Designing a minibinder against a RelE/ParE family toxin

The target is a type II toxin-antitoxin system RelE/ParE family toxin from Chitinophagaceae, or possibly one domain of it.

Target sequence: MAFKYILLEGAQIDYEESLQWYTVRSGTAAVNFIKAMEAAMNLICANPKRWRNKYKNYHELGLRKYPFSIIYIIDAEKELVIVTSVYHHRRTPKKRYNK

Starting binder: MDPLEELEELEEELRREFGHVSIPIDDFDVDVEELREALKDFLEEIKELSSRSSARLIRKSRFVSSDGSNYKLTVIYVNHEGNTFIQIFVRRIN

Backbone model:
């Protein structure tokens, strides 16, 4: 059974801003980014514990061919993946884990 | 029914009507029935705008009130090679 997911406010803002950035570039770039995000979320939700636990209870999955990682925690009781950040690799990472 | 399952069903319903649609949401307390109504109206408006202007790429936001809370709906609509890709962001304002 696949988990469900939500994006916390910070992660939703991260994703929306990143998508808007690709949208300014082209429709092709926007679509490819959407597909990459959806593929990554499908992998996470299919097996949330598989991906690296790098800091406290935070897990991370990098998007293939993109400079982004999805940072999330797991609520096993609700079978829920809680995405806390969509983190760009060239930014300082400390703000992504700072609650 | 679980609100997240209701949201998934809405997402699938919208996909059948509007093309590739996803709703990355930050508030699983949202009233899915009110979201359905607001989104259908908003997407019809955007679809008409795309058709009238021949725009392939539209970003618009709309505010809605639901059960004492205010939400910002943002739609990014992309028509790419005859296929529609829609991302819908629902964010609680207060």

All structures and effects on binding are computed estimates that have not been tested by experiment.

Step 1 applies L4A+I25A+R91M to the starting binder, our first incumbent. Binder L4 rests against target K4 and I6, I25 pairs its backbone with target L7, and R91 touches target I13. No effect on affinity is expected. The pose shifts: A4 loses steady contact, A25 pairs with target Y5 instead, and M91 meets target E9. New contacts may offset the lost ones, and the incumbent stays.

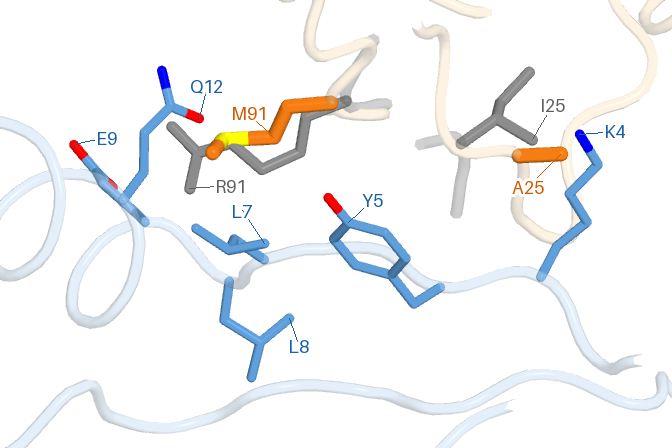
R91M and I25A near target Y5, L7 and E9, with the old binder laid onto the new pose, old side chains gray, new ones orange and target residues blue. The close-ups each come from a single predicted structure, whose polar contacts are dashed; the text counts only contacts that most of the models share.

Step 2 is F89L. The ring of binder F89 lies against Q12, Y15, E16 and L19 on a target helix. This variant is predicted to bind more loosely, and it cannot be placed reliably on the target. Leucine is also hydrophobic, so the likely loss is the broad, flat surface that spans two helical turns.

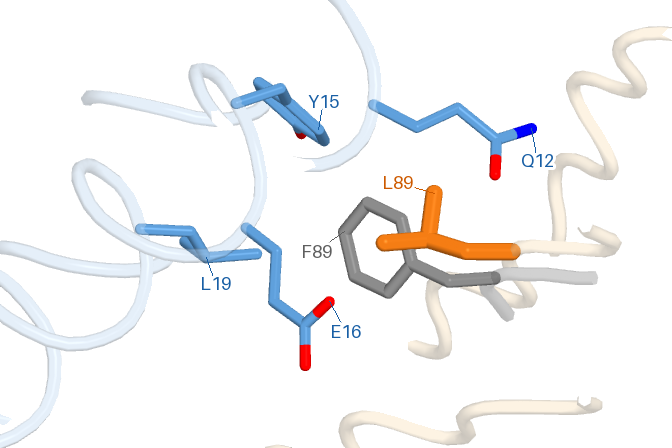
F89L with target Q12, Y15, E16 and L19.

Step 3 is H80F+V90L. Binder H80 touches target T28 and V31, while the backbone of V90 hydrogen-bonds to target Q12. Against the incumbent, the computed outcome is negative. The pose moves, F80 lies over target G27 and T28, and L90 has no steady contact. Binder P24 and D26 also let go of target Q12, which may explain the cost, though neither mutation is isolated.

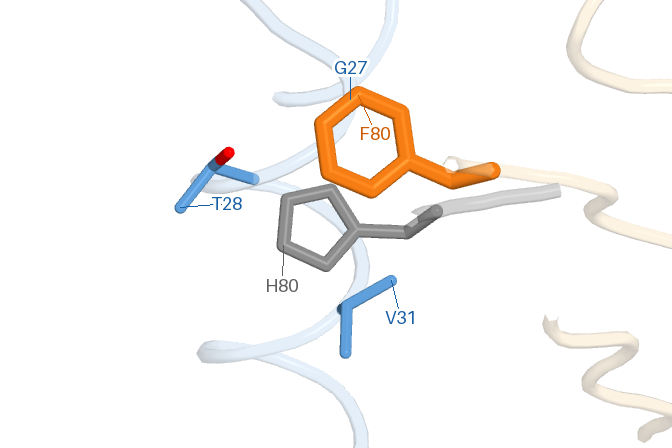
H80F with target G27, T28 and V31.

Step 4 is L57F+F89K. Binder L57 touches target T23, and F89 covers the patch around target Y15. The takeaway is that predicted binding deteriorates sharply. No trustworthy pose emerges. Given step 2, a charged, flexible lysine is probably a poor substitute for the ring, but F57 may contribute too.

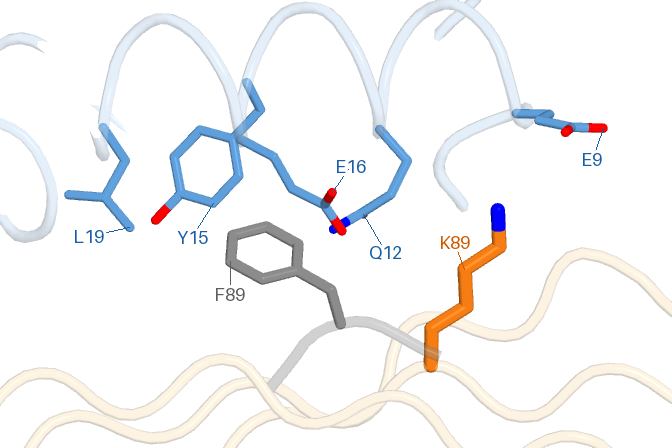
F89K with target Q12, Y15, E16 and L19.

Step 5 is V78N+Q87K. Binder V78 sits against target G27 and V31, and Q87 hydrogen-bonds to target Y15 while touching L19 and I34. In this variant the modelled interaction is weakened, and its placement is uncertain. Putting an amide and a positive charge against largely nonpolar surface could be responsible.

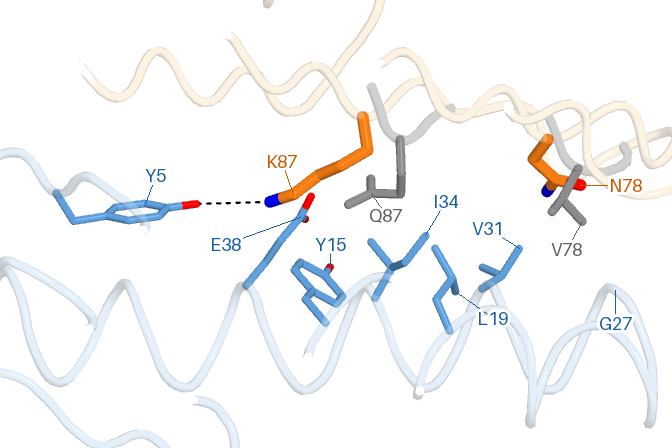
Q87K and V78N with target Y15, L19, G27, V31 and I34.

Step 6 is F28L, in a binder loop where F28 leans on target I6. The expected effect on affinity is strongly beneficial, and this becomes the incumbent. L28 only grazes target I6, K78 and L80. Binder I25 now reaches target I6 and H80 reaches target G27, while some other contacts fade. The smaller side chain may let the loop settle, but the contacts hardly explain so large a gain.

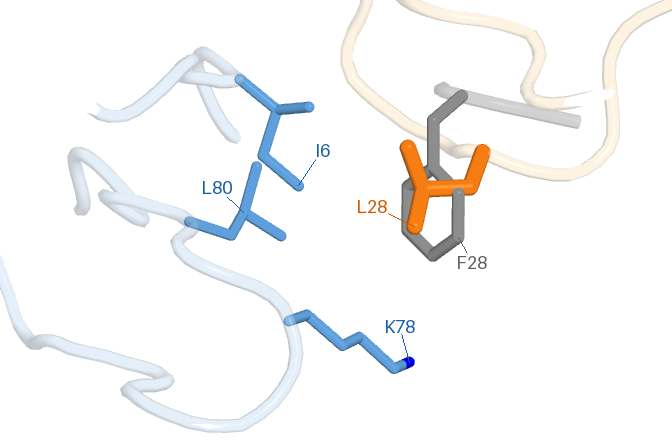
F28L with target I6, K78 and L80.

Step 7 is D31N+F85W. Binder D31, in a loop, has no steady partner, while F85 touches target V31 and K35. This binder is predicted to hold the target more tightly, and both mutations are carried forward. N31 still makes no lasting contact, whereas W85 adds target I34. The larger ring plausibly covers more hydrophobic surface, though removing the loop's charge could also help.

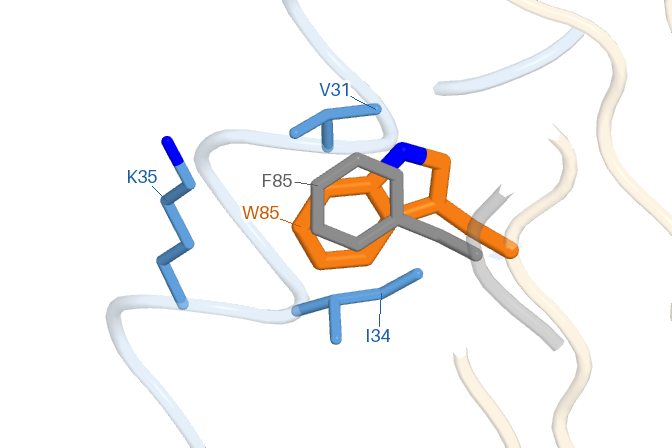
F85W with target V31, I34 and K35.

Step 8 is P24L+L57S+H80N. Binder P24 touches target L7, and its backbone hydrogen-bonds to target Q12. L57 meets target Q20 and T23, and H80 lies over target G27, T28 and V31, hydrogen-bonding to T28. The computed outcome is positive, and all three join the incumbent. L24 keeps the backbone bond and reaches target Y5 and Y15, S57 retains target T23, and N80 bonds to both side chain and backbone of target T28. Better packing and hydrogen bonding may share the credit.

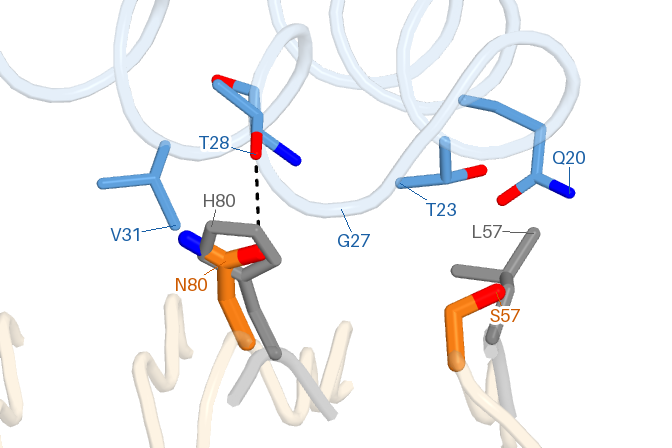
H80N and L57S with target Q20, T23, G27, T28 and V31.

Step 9 is Q87P. Binder Q87 hydrogen-bonds to target Y15 and touches L19 and I34. The takeaway is that predicted binding holds steady, so the incumbent stays. P87 keeps only target I34, suggesting that the bond to Y15 is dispensable here.

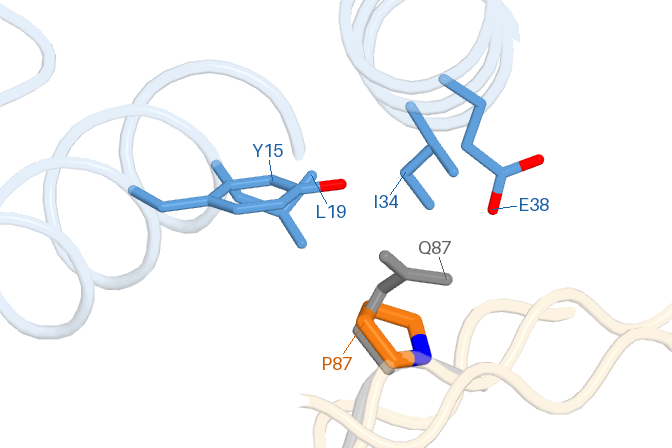
Q87P with target Y15, L19 and I34.

Step 10 is L4F, in the binder's first helix, where L4 touches target K4. The modelled interaction is preserved, and the mutation is not kept. F4 extends to target Y5 and L80, so additional contact does not automatically improve a design.

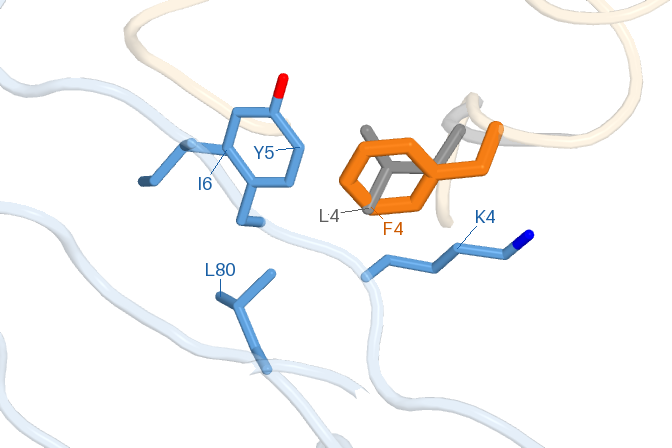
L4F with target K4, Y5 and L80.

Step 11 is L24Y+T74I+R91P. Binder L24 touches target Y5 and Y15 and bonds to Q12. T74 touches target E16, and R91 forms a salt bridge with E16 while touching target E9. The expected effect on affinity is strongly detrimental. Y24 packs more widely but loses the backbone bond, I74 still meets target E16, and P91 lies against target E9 and Q12. Binder R59 also loses its salt bridge to target E16, and binder D26 approaches the like-charged target E9. Poorer charge pairing is a likely contributor.

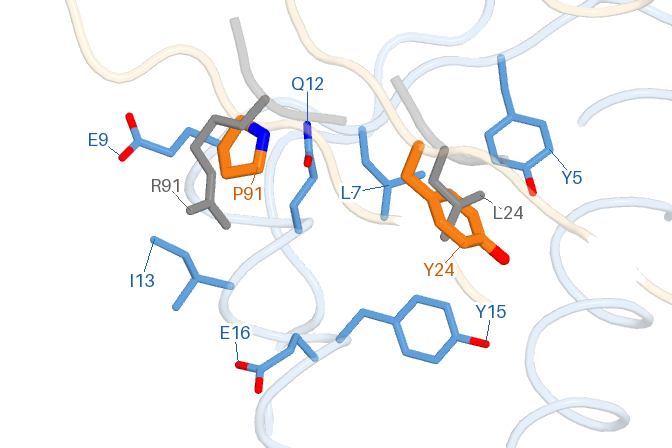
L24Y and R91P with target Y5, E9, Q12, Y15 and E16.

Step 12 is Q87E+R91K. Binder Q87 bonds to target Y15, and R91 pairs with target E16. This variant is predicted to bind much like the incumbent, which stays. E87 keeps its bond despite the like charge of target E38 nearby, and K91 pairs with target E9 instead. Both replacements retain much of the original chemistry, which probably explains the tolerance.

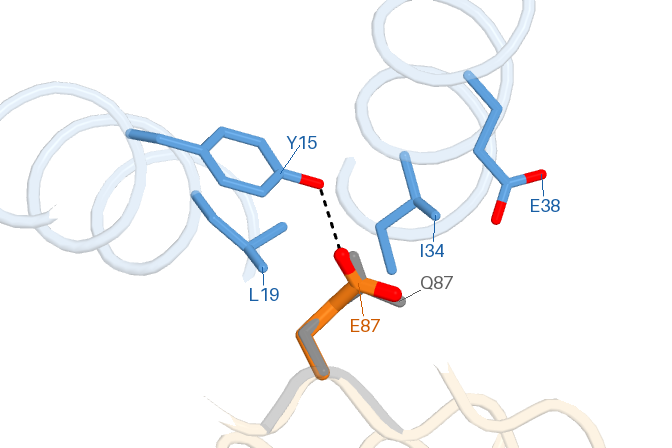
Q87E with target Y15, L19, I34 and E38.

Step 13 is V78Q+Q87M+R91Q. Binder V78 touches target G27 and A30, Q87 sits by target Y15, L19 and I34, and R91 pairs with target E16. The computed outcome is negative. Q78 trades its packing for a hydrogen bond to target T23, M87 keeps its neighbours without the hydrogen bond, and Q91 makes only faint contact. Since position 87 accepts even proline, the other two mutations are likelier causes.

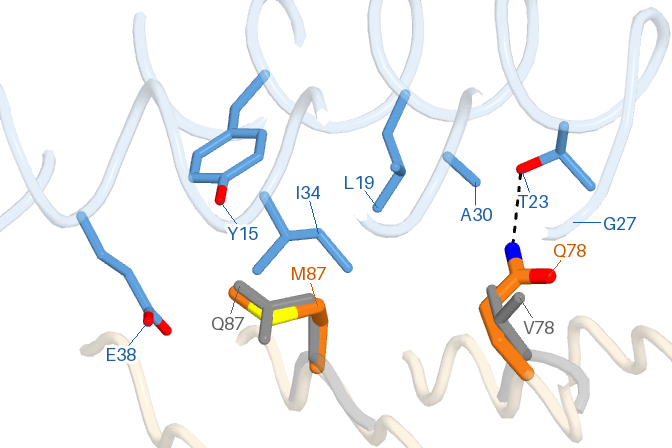
Q87M and V78Q with target Y15, L19, T23, G27, A30 and I34.

Step 14 is H20F+V78P. Binder H20 hydrogen-bonds to target E38, and V78 rests on target G27 and A30. Here predicted binding deteriorates. F20 finds no steady partner. P78 keeps its contacts and adds target V31, yet binder N80 loses its bond to the backbone of target T28. Proline may distort the strand, and the lost bond to E38 may matter as well.

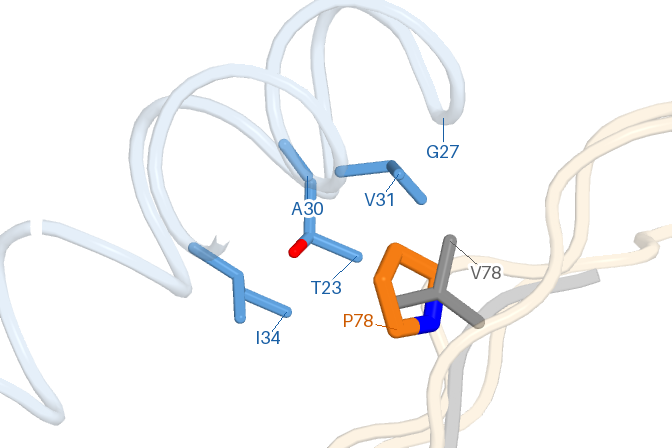
V78P with target G27, A30 and V31.

Step 15 is E8F+N80L+F89V. Binder E8 forms a salt bridge with target K4, N80 bonds to target T28, and F89 covers target Q12, Y15 and E16. The modelled interaction is greatly weakened. F8 loses contact, L80 packs without the hydrogen bonds, and V89 no longer reaches target Y15. Each mutation removes something, so the damage may be cumulative.

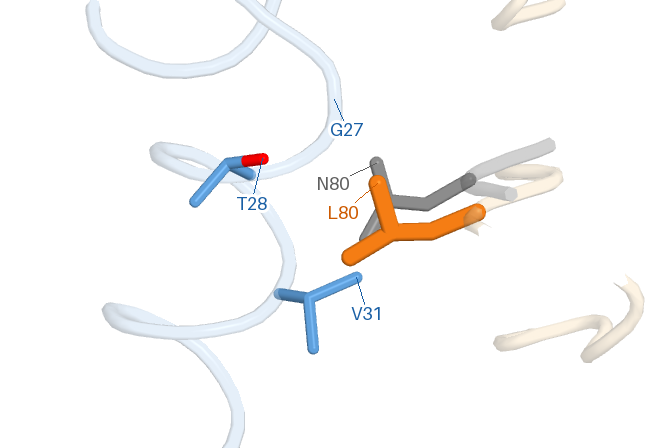
N80L with target G27, T28 and V31.

Step 16 is L4R+D26F+Q87V. Binder L4 touches target K4, D26 touches target L8, and Q87 bonds to target Y15. The expected effect on affinity is strongly detrimental. R4 stays beside target K4, bringing positive charges together, F26 adds target E9, and V87 keeps target L19 and I34 but loses Y15. The backbones of binder L24 and V90 both release target Q12, perhaps because the bulky F26 disturbs their seating.

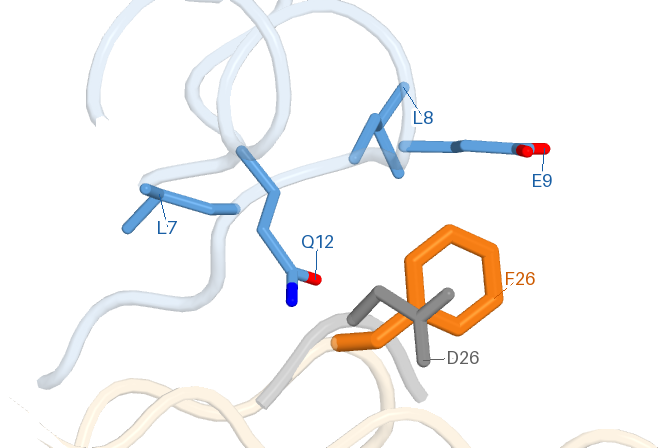
D26F with target L8, E9 and Q12.

Step 17 is E5D+R59Y. Binder E5 only brushes target K4, while R59 forms a salt bridge with target E16 and touches Q20. Predicted binding matches that of the incumbent, which stays. D5 makes a salt bridge with target K4, and Y59 hydrogen-bonds to target E16 while retaining Q20. The gain at one site may balance a loss at the other.

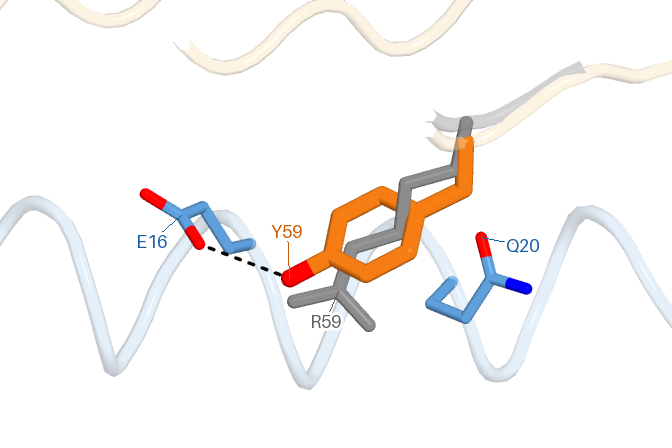
R59Y with target E16 and Q20.

Step 18 is R56K+S57I+V90A. Binder R56 touches target S26 and G27, S57 touches target T23, and the V90 backbone bonds to target Q12. The computed outcome is flat, and nothing is carried forward. K56 loses steady contact, while I57 and A90 retain their partners. A backbone bond needs no particular side chain, which may be why alanine serves.

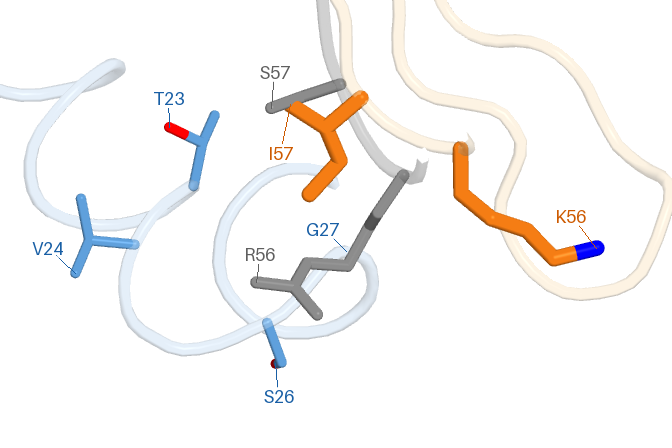
S57I and R56K with target T23, S26 and G27.

The best design is therefore the incumbent from step 8, carrying P24L+F28L+D31N+L57S+H80N+F85W. It has a confidently modelled interface and is predicted to bind far better than the start.

Final binder: MDPLEELEELEEELRREFGHVSILIDDLDVNVEELREALKDFLEEIKELSSRSSARSIRKSRFVSSDGSNYKLTVIYVNNEGNTWIQIFVRRIN

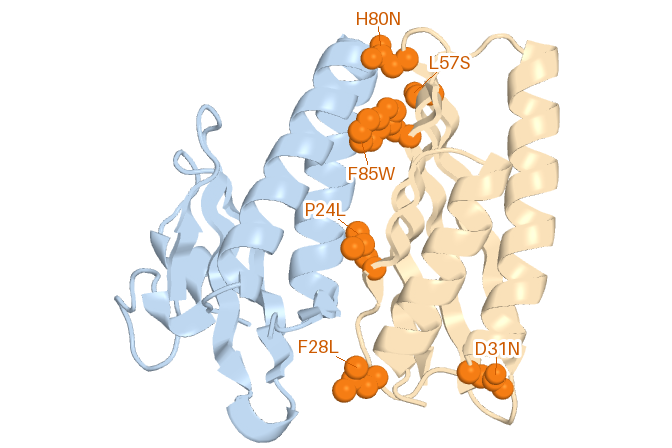
The final complex, with the target pale blue, the binder pale orange and side chains that differ from the start as orange spheres.

The predictions favor a binder sheet laid across the target's helices, with binder I25 pairing its backbone with target L7. The clearest single-mutation lessons are phenylalanine at binder 89, over target Q12, Y15 and E16, and leucine rather than phenylalanine at binder 28. Evidence from combined mutations supports tryptophan at binder 85 against target V31, I34 and K35, leucine at 24 against target Y5 and Y15, valine at 78 over target G27 and A30, and asparagine at 80 bonding to target T28.

The predictions also tend to favor keeping the backbone bonds to target Q12 and giving target E9 and E16 positive or hydrogen-bonding partners at binder 59 and 91. Binder 57 and 87 appear fairly tolerant. Avoid smaller or charged replacements for binder F89, and be wary of amides or proline at binder 78, nonpolar residues at 80 and a bulky ring at 26, although these last were seen only alongside other mutations.